Researcher: The target is the acyl-coenzyme A thioesterase THEM4 from Acidobacteriaceae: MTKNTEPPAHPWKPLSHGAPNRCFGCSQTNEVGLRLEFAACEDGTVTAEAMIGDQYEGPPGFVHGGIIATLLDEAMSKANRAHGEIAVTRQLHVEYLHPVPSDEVVRIEGRVERAEGRKLWTMGRILNQSGKELTTAKGFFIALRKATADSLRRE

The starting nanobody, numbered sequentially along its chain, is: QVQLVETGGGLVQPGGSLRLSCTASGFTFSKHIMNWVRQAPGKGLEWLSGIGHRLGRAYYADSVKGRFTISRDNAKNTLYLQMNSLQPDDTAVYFCARQGGVSFGTSFAYWGQGTQVTVSS

Predicted structure:
């Protein structure tokens, strides 16, 4: 059985993107964007499986640090949405622990750690297939409005 | 214009094998993640397998792992799916798909027309 070549199971339903937009991270109609799709778990964690192509490299073979930050910001924003809030990034702190390889499947996770009024503190991380943390992030967000029920649909 | 053309489908008995091919044109094939998906009668799309372009790492859905092998020949702009130990549940139209974004196995921007695989006694 070839365990290392298989993507992780997706126990979560993909989140709705809401109204059409041109978001670089998640819009499915932005032809130059990442077109990320996240699913929400019952505990509020969101996750995506991603394989980042070499057009997004910094050093050869490895994903550019700015693209990594975008992946994490998007994961954290989707975690806020799964938590019921549409919010904007105020601060993003990224720790680059190990290079993120291009052309390999990685898991991107986001989770709200604390919410107080309109303020959300959210974490993100990127894991390789063995579960090793390659990058971690903490973000501070300000809620603008409540997420709609469609953003929490299971499919 | 981007084109993906699948061939190699057909009628096969349970336990049999088929090799599907997908010929790509209109883009730099060697720079894109490629996938196989299928649609059984009356069902939605099912992602089967995907393959990266630089390292060529292959990934499989649980339903086909150990039986199907994805591969690619960048010099021929061709994607392959070797299907062994076919069962009636594998009856479907099989599509070659170019990865549209970075979310693996779900966001396909371009599709072929498909090739029919029928597994029956």
């Amino acid at each position: 059985m070839t365990k290392n070549t298989e993507p992780p199971a997706h126990p979560w339903k993909p989140l709705s993107h809401g109204a059409p937009n041109r978001c670089f991270g998640c819009s499915q109609t932005n032809e130059v964007g990442l077109r990320l799709e996240f699913a929400a778990c019952e505990d509020g964690t969101v996750t995506a499986e991603a394989m980042i192509g070499d057009q997004y490299e910094g050093p050869p073979g490895f994903v550019h640090g700015g693209i990594i930050a975008t992946l994490l910001d998007e994961a954290m924003s989707k975690a806020n949405r799964a938590h019921g809030e549409i919010a904007v990034t105020r601060q993003l702190h990224v720790e680059y622990l190990h290079p993120v390889p291009s052309d390999e499947v990685v898991r991107i996770e986001g989770r709200v750690e604390r919410a107080e009024g309109r303020k959300l503190w959210t974490m993100g991380r990127i894991l390789n297939q063995s579960g090793k943390e390659l990058t971690t992030a903490k973000g501070f967000f300000i809620a603008l409005r409540k997420a709609t029920a469609d953003s929490l649909r299971r499919e | 214009q981007v084109q993906l053309v699948e061939t190699g489908g057909g009628l096969v008995q349970p336990g049999g094998s088929l090799r599907l091919s997908c010929t790509a044109s209109g883009f730099t094939f060697s720079k894109h993640i490629m996938n196989w998906v299928r649609q059984a009668p009356g069902k939605g799309l099912e992602w089967l397998s995907g393959i990266g372009h630089r390292l060529g790492r292959a990934y499989y859905a649980d339903s086909v792992k150990g039986r199907f092998t994805i591969s690619r020949d960048n010099a021929k702009n061709t994607l392959y799916l070797q299907m062994n130990s076919l069962q009636p549940d594998d009856t479907a139209v099989y599509f070659c798909a170019r990865q549209g974004g970075v979310s693996f196995g779900t966001s396909f921007a371009y599709w072929g027309q498909g090739t029919q695989v029928t597994v029956s006694s």

Modeller: Every structure and outcome here is computed, and none is measured in an experiment.

Researcher: What happens with G52D, in the binder's CDR2?

Modeller: It is a large predicted loss. Gly52 only grazes the target's Met51 and Asp103, and with aspartate there is no reliable pose to inspect. A charged side chain may be crowded there, or repelled by Asp103.

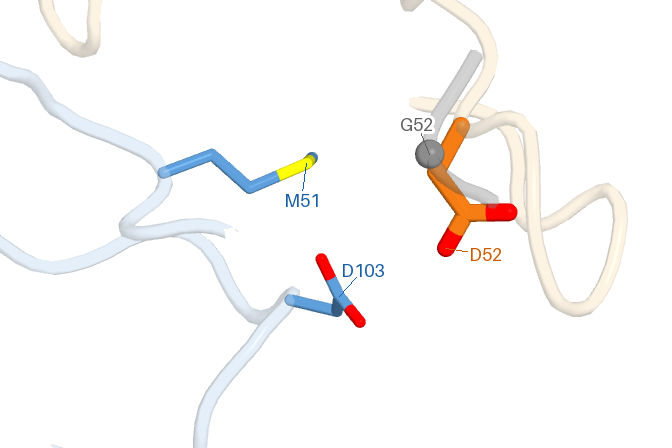
G52D beside Met51 and Asp103, with the old side chain gray, the new one orange and target residues blue. These views use one predicted model apiece and draw its polar contacts as dashes; the discussion ignores those that don't recur across predictions.

Researcher: And I33W, in CDR1?

Modeller: It ranks about level with the start. Ile33 rests against the target's Met51. Tryptophan keeps that contact, reaches the target's Val105 and Asp103, and hydrogen-bonds to the latter. But the pose shifts and the binder's Tyr59 and Phe104 leave Met51, which may cancel the benefit.

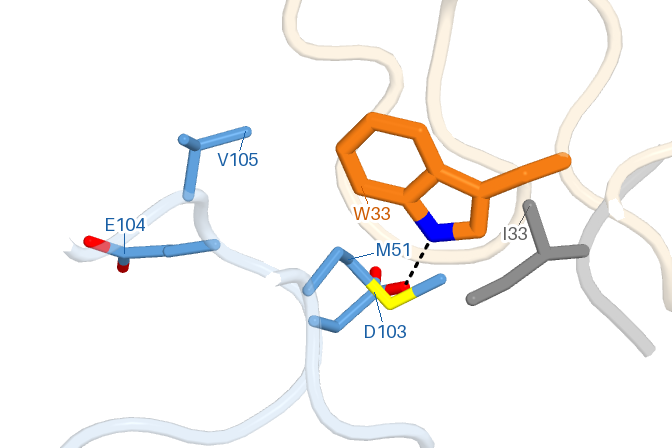
I33W with the target's Met51, Asp103, Glu104 and Val105.

Researcher: What about a smaller ring, I33F?

Modeller: Again the ranking hardly moves. Phenylalanine meets the target's Met51 as isoleucine does, while the binder's Tyr59 and Phe104 lose it. Both rings seem to compete with their neighbours for this methionine. Ile33 stays.

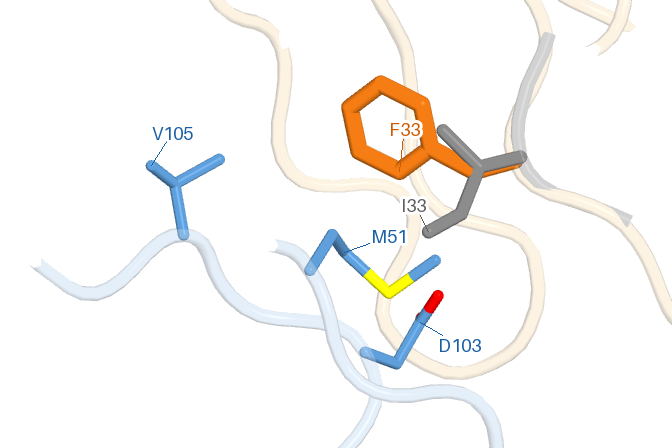
I33F near the target's Met51, Asp103 and Val105, with the old binder laid onto the new pose.

Researcher: How does V102Y fare in CDR3?

Modeller: It ranks far lower. Val102 makes backbone hydrogen bonds with the target's Leu34 and Met51, and nestles among its Leu34, Leu36, Ala50, Ile52 and Tyr56. The variant cannot be placed with confidence; tyrosine is probably too large for this hydrophobic pocket.

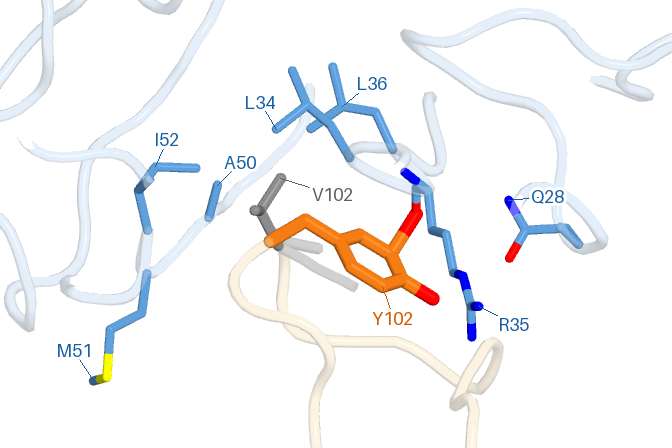
V102Y among the target's Leu34, Leu36, Ala50, Met51 and Ile52.

Researcher: Back in CDR2, what does H53K do?

Modeller: That is a predicted loss. His53 lies against the target's Asp54, and its backbone bonds to the target's Asp103. Lysine might seem suited to these acids, but it yields no trustworthy pose, so the cause is unclear.

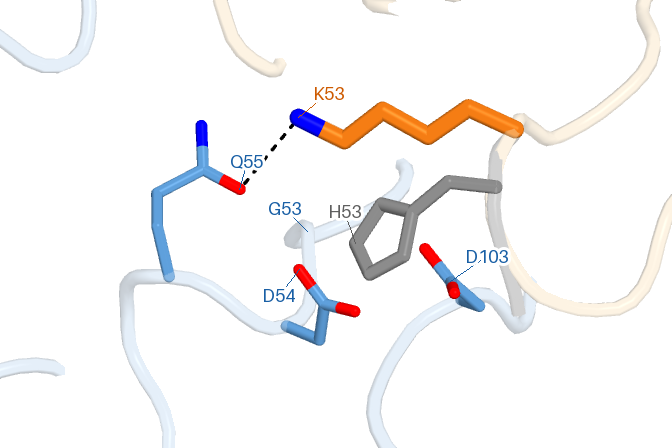
H53K with the target's Asp54, Gln55 and Asp103.

Researcher: And V102L in CDR3?

Modeller: It roughly ties with the start, so valine remains. Leucine keeps the backbone bonds but loses the target's Leu36 and Ala50. In the shifted pose, the binder's His53 and Gln99 gain hydrogen bonds to the target's backbone at Asp54 and Met51 respectively, perhaps compensating.

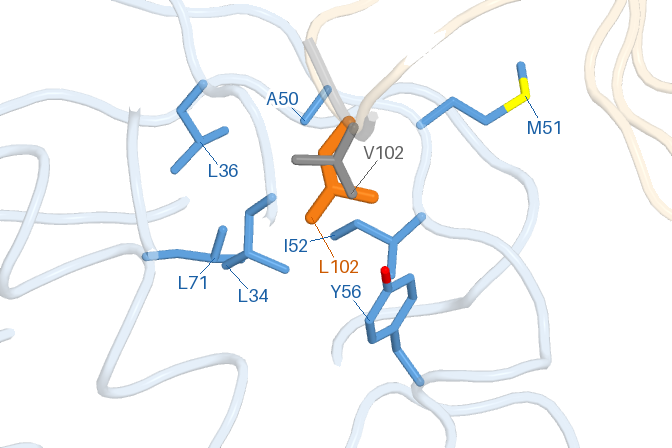
V102L among the target's Leu34, Leu36, Ala50, Ile52 and Tyr56.

Researcher: What comes of H53S in CDR2?

Modeller: It ranks higher and becomes the best design so far. Serine gives up packing against the target's Asp54, but keeps the backbone bond to the target's Asp103 and adds one from its hydroxyl. The binder's Gln99 also gains a bond to the backbone of the target's Met51. A short hydrogen-bond donor appears to suit this acidic spot.

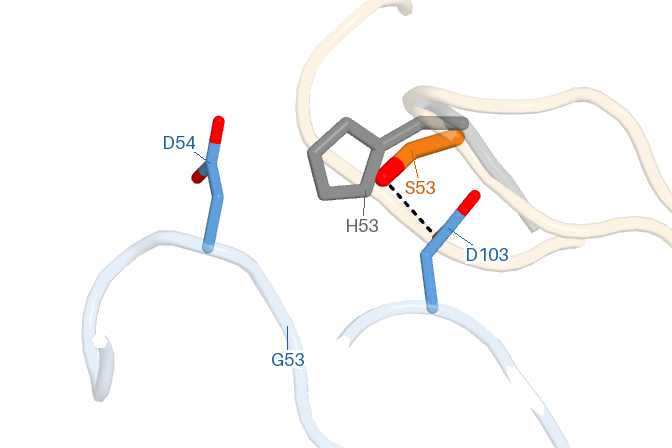
H53S beside the target's Gly53, Asp54 and Asp103.

Researcher: With Ser53 carried forward, how does S103N do in CDR3?

Modeller: There is no real change, and it is not kept. Both residues bond to the backbone of the target's Glu37, and asparagine also leans against it. Losses elsewhere may offset that, including the bond from the binder's Arg54 to the backbone of the target's Ser102.

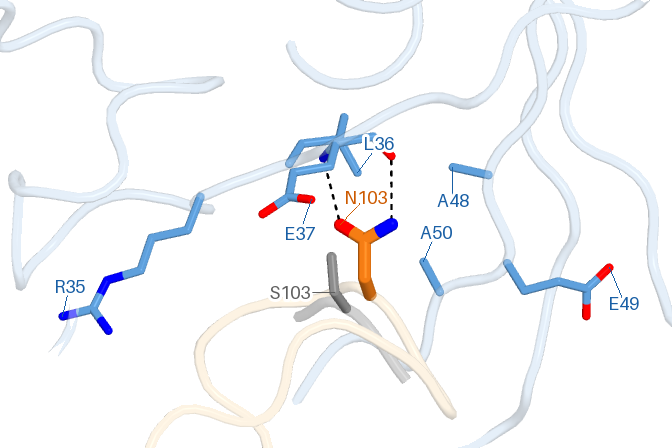
S103N with the target's Arg35, Leu36 and Glu37.

Researcher: What about Y59W in CDR2?

Modeller: The predicted loss is large. Tyr59 sits against the target's Met51 and Val105 and bonds to the Val105 backbone. Tryptophan also reaches the target's Glu104 and Gln129 but lacks that bond, and the binder's Ser53 loses its side-chain bond to the target's Asp103. Broader packing apparently cannot replace a well-placed hydroxyl.

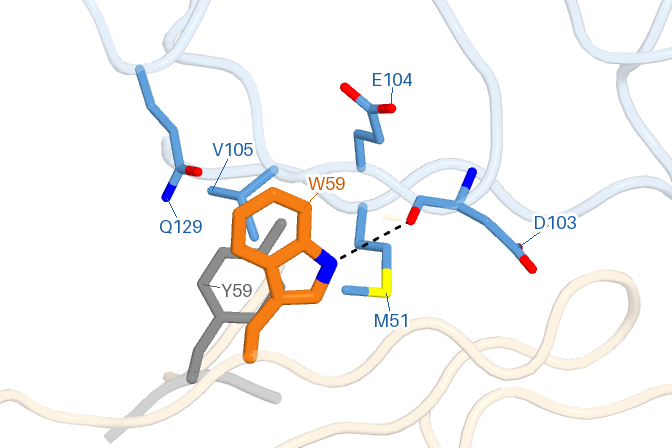
Y59W against the target's Met51, Glu104, Val105 and Gln129.

Researcher: And G100L in CDR3?

Modeller: It ranks about the same, so glycine stays. Gly100 only brushes the target's Arg35, whereas leucine lies against it. Meanwhile the binder's Val102 slips away from the target's Ala50, possibly an even trade.

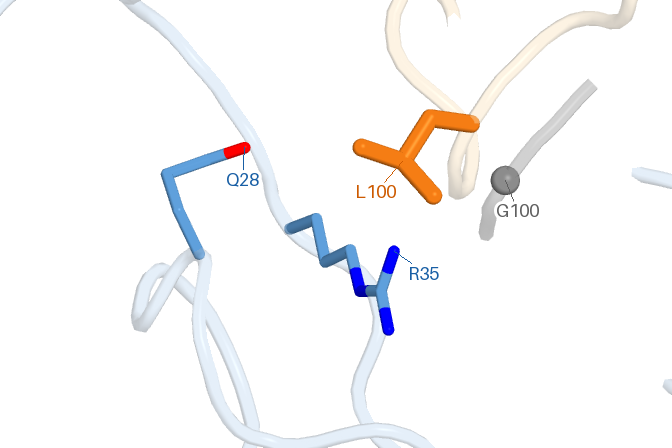
G100L near the target's Gln28 and Arg35.

Researcher: Next door, what does G101S give?

Modeller: A predicted loss. Gly101 skims the target's Gly33, Leu34 and Arg35, while serine presses against Arg35 and bonds to its backbone. But the pose shifts, costing the binder's Gln99, Val102 and Ser107 their respective contacts with the target's Met51, Ala50 and Gln28. Even a small side chain may displace this loop.

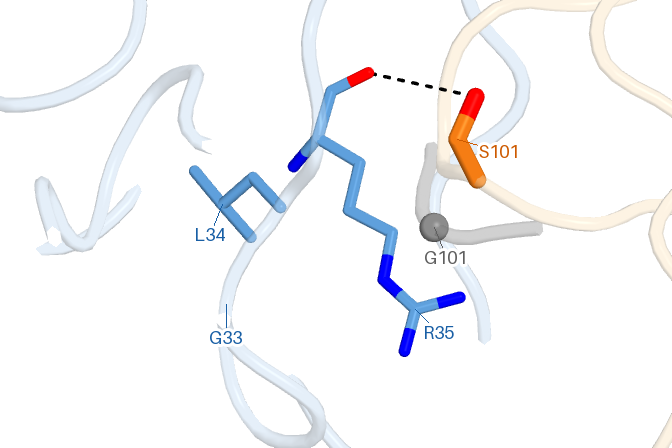
G101S beside the target's Gly33, Leu34 and Arg35.

Researcher: Further along CDR3, how does A109D compare?

Modeller: It is a predicted gain and joins H53S in the best design so far. Ala109 scarcely reaches the target's Arg35, but aspartate forms a salt bridge with it. That charge pairing is the likely reason, though the binder's Tyr59 also picks up the target's Gln129.

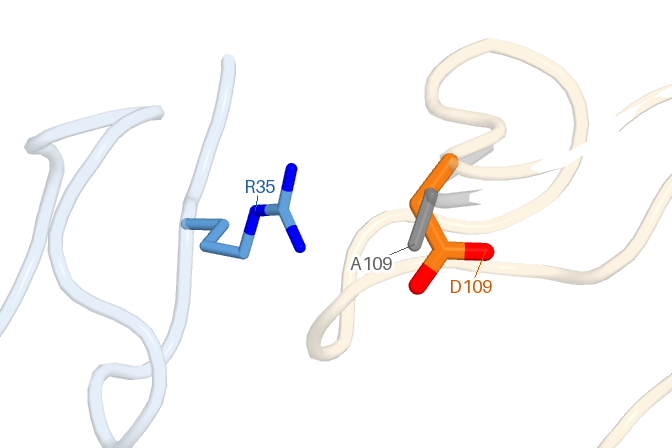
A109D with the target's Arg35.

Researcher: On that design, what does V102I do?

Modeller: It ranks lower. Isoleucine keeps all of valine's contacts, so those do not explain it. The extra carbon may nudge CDR3: the binder's Gln99 and Ser103 lose bonds to the target's backbone at Met51 and Arg35, although other bonds form nearby.

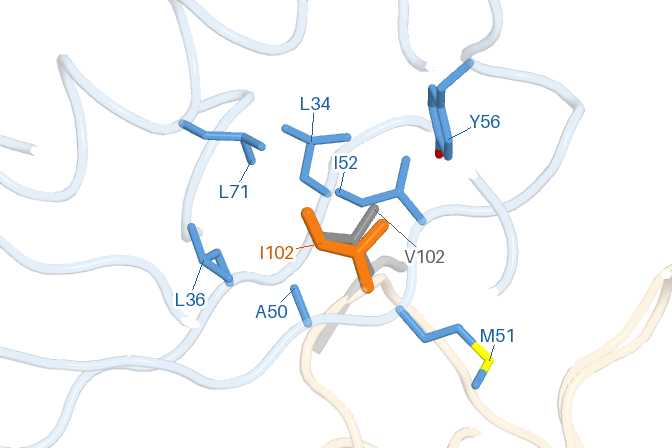
V102I among the target's Leu34, Leu36, Ala50, Ile52 and Tyr56.

Researcher: This round repeats G100L, now alongside Asp109. How does it rank?

Modeller: Lower than the best design so far. Leucine again turns glycine's faint contact with the target's Arg35 into packing, but the binder's Asp109 loses its salt bridge to that arginine. The once neutral swap probably costs something now because there is a charge pair to disrupt.

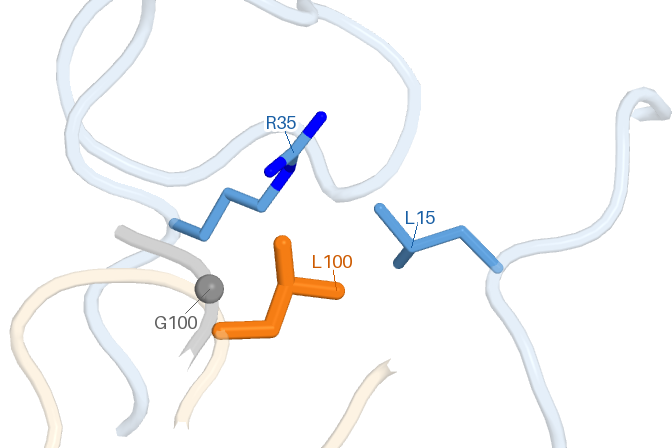
G100L near the target's Leu15 and Arg35.

Researcher: And G101E?

Modeller: That ranks far lower. The binder adopts a different pose, with Glu101 making a backbone bond to the target's Ala19 in place of glycine's light contacts around the target's Leu34 and Met51. Together with serine's result, this suggests little room for a side chain.

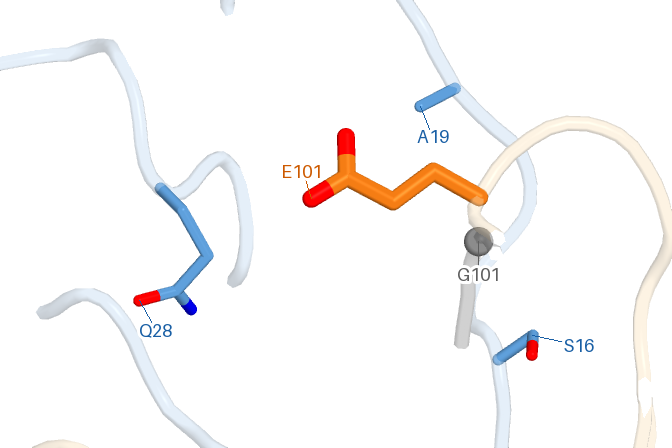
G101E with the target's Ser16, Ala19 and Gln28, the old binder overlaid on the new pose.

Researcher: What does S103N do on the design carrying Asp109?

Modeller: This time it ranks higher and is kept. Serine bonds to the target's backbone at Arg35 and Glu37; asparagine retains the Glu37 bond and adds packing there, as before. Now, though, the binder's Arg54 regains its bond to the backbone of the target's Ser102, which the same swap breaks in the earlier round. That may contribute to the difference.

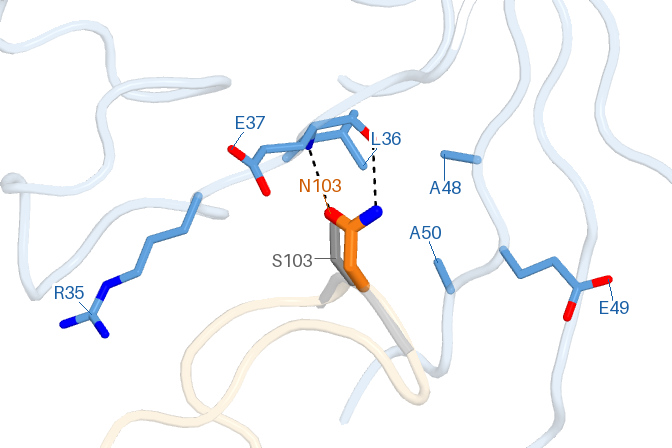
S103N beside the target's Arg35, Leu36 and Glu37.

Researcher: How about the neighbouring swap, F104Y?

Modeller: It brings a large predicted loss. Tyrosine keeps phenylalanine's backbone pairing with the target's Glu49 and its packing against Ala50, Met51 and Val105, so local contacts offer no explanation. The hydroxyl may force the shift in pose, in which the binder's Arg54 lets go of the target's Ser102 and replaces the binder's Lys31 as partner to the target's Asp54.

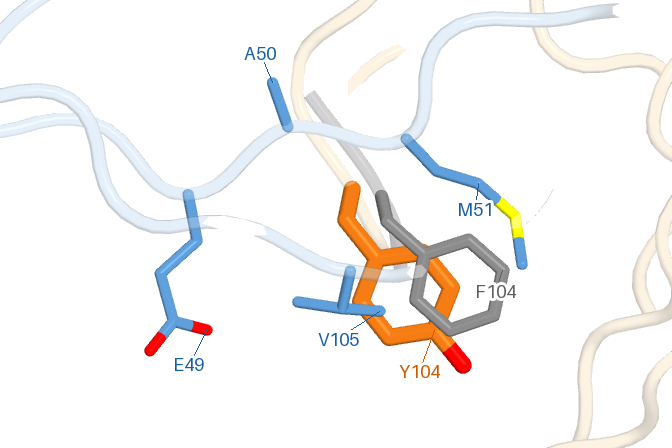
F104Y with the target's Glu49, Ala50, Met51 and Val105, the old binder overlaid on the new pose.

Researcher: And K31Y in CDR1?

Modeller: It ranks lower. Lys31 forms a salt bridge with the target's Asp54, whereas tyrosine merely grazes the target's Gln55. The binder's Arg54 again takes up Asp54 and loses its bonds to the target's Ser102. Lysine may help by satisfying that acid and leaving the arginine in place.

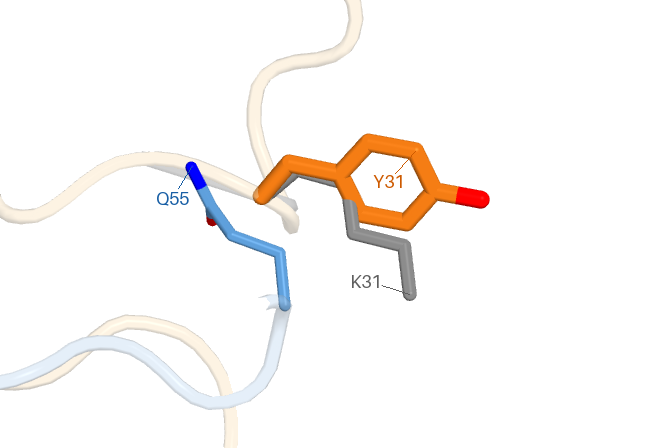
K31Y near the target's Gln55, with the old binder laid onto the new pose.

Researcher: Which design is best overall?

Modeller: The one carrying H53S, S103N and A109D. It ranks far higher than the start, with a confidently predicted interface: QVQLVETGGGLVQPGGSLRLSCTASGFTFSKHIMNWVRQAPGKGLEWLSGIGSRLGRAYYADSVKGRFTISRDNAKNTLYLQMNSLQPDDTAVYFCARQGGVNFGTSFDYWGQGTQVTVSS

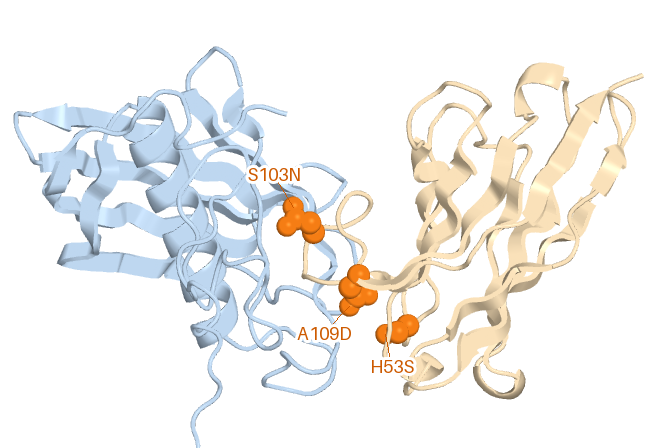
The whole final complex, target pale blue and binder pale orange, with side chains that differ from the start as orange spheres.

Researcher: What does this target want from a binder?

Modeller: The predictions favor a hydrophobic centre secured by backbone hydrogen bonds. The binder's Val102 fills the pocket around the target's Leu34 and Ile52, while the binder's Ile33, Tyr59 and Phe104 surround the target's Met51, with Tyr59 also bonding to the target's backbone.

Around that centre, they favor short polar side chains at binder positions 53 and 103, and matched charges: the binder's Lys31, Arg54 and Asp109 pair with the target's Asp54, Glu57 and Arg35 respectively.

They also favor keeping glycine at binder position 101, and at 100 once Asp109 is present. They disfavor aspartate at 52, lysine at 53, tryptophan at 59 and tyrosine at 31, 102 or 104. At 102, leucine is tolerated but isoleucine ranks lower. Extra contacts at one position often bring no predicted gain when its neighbours lose theirs.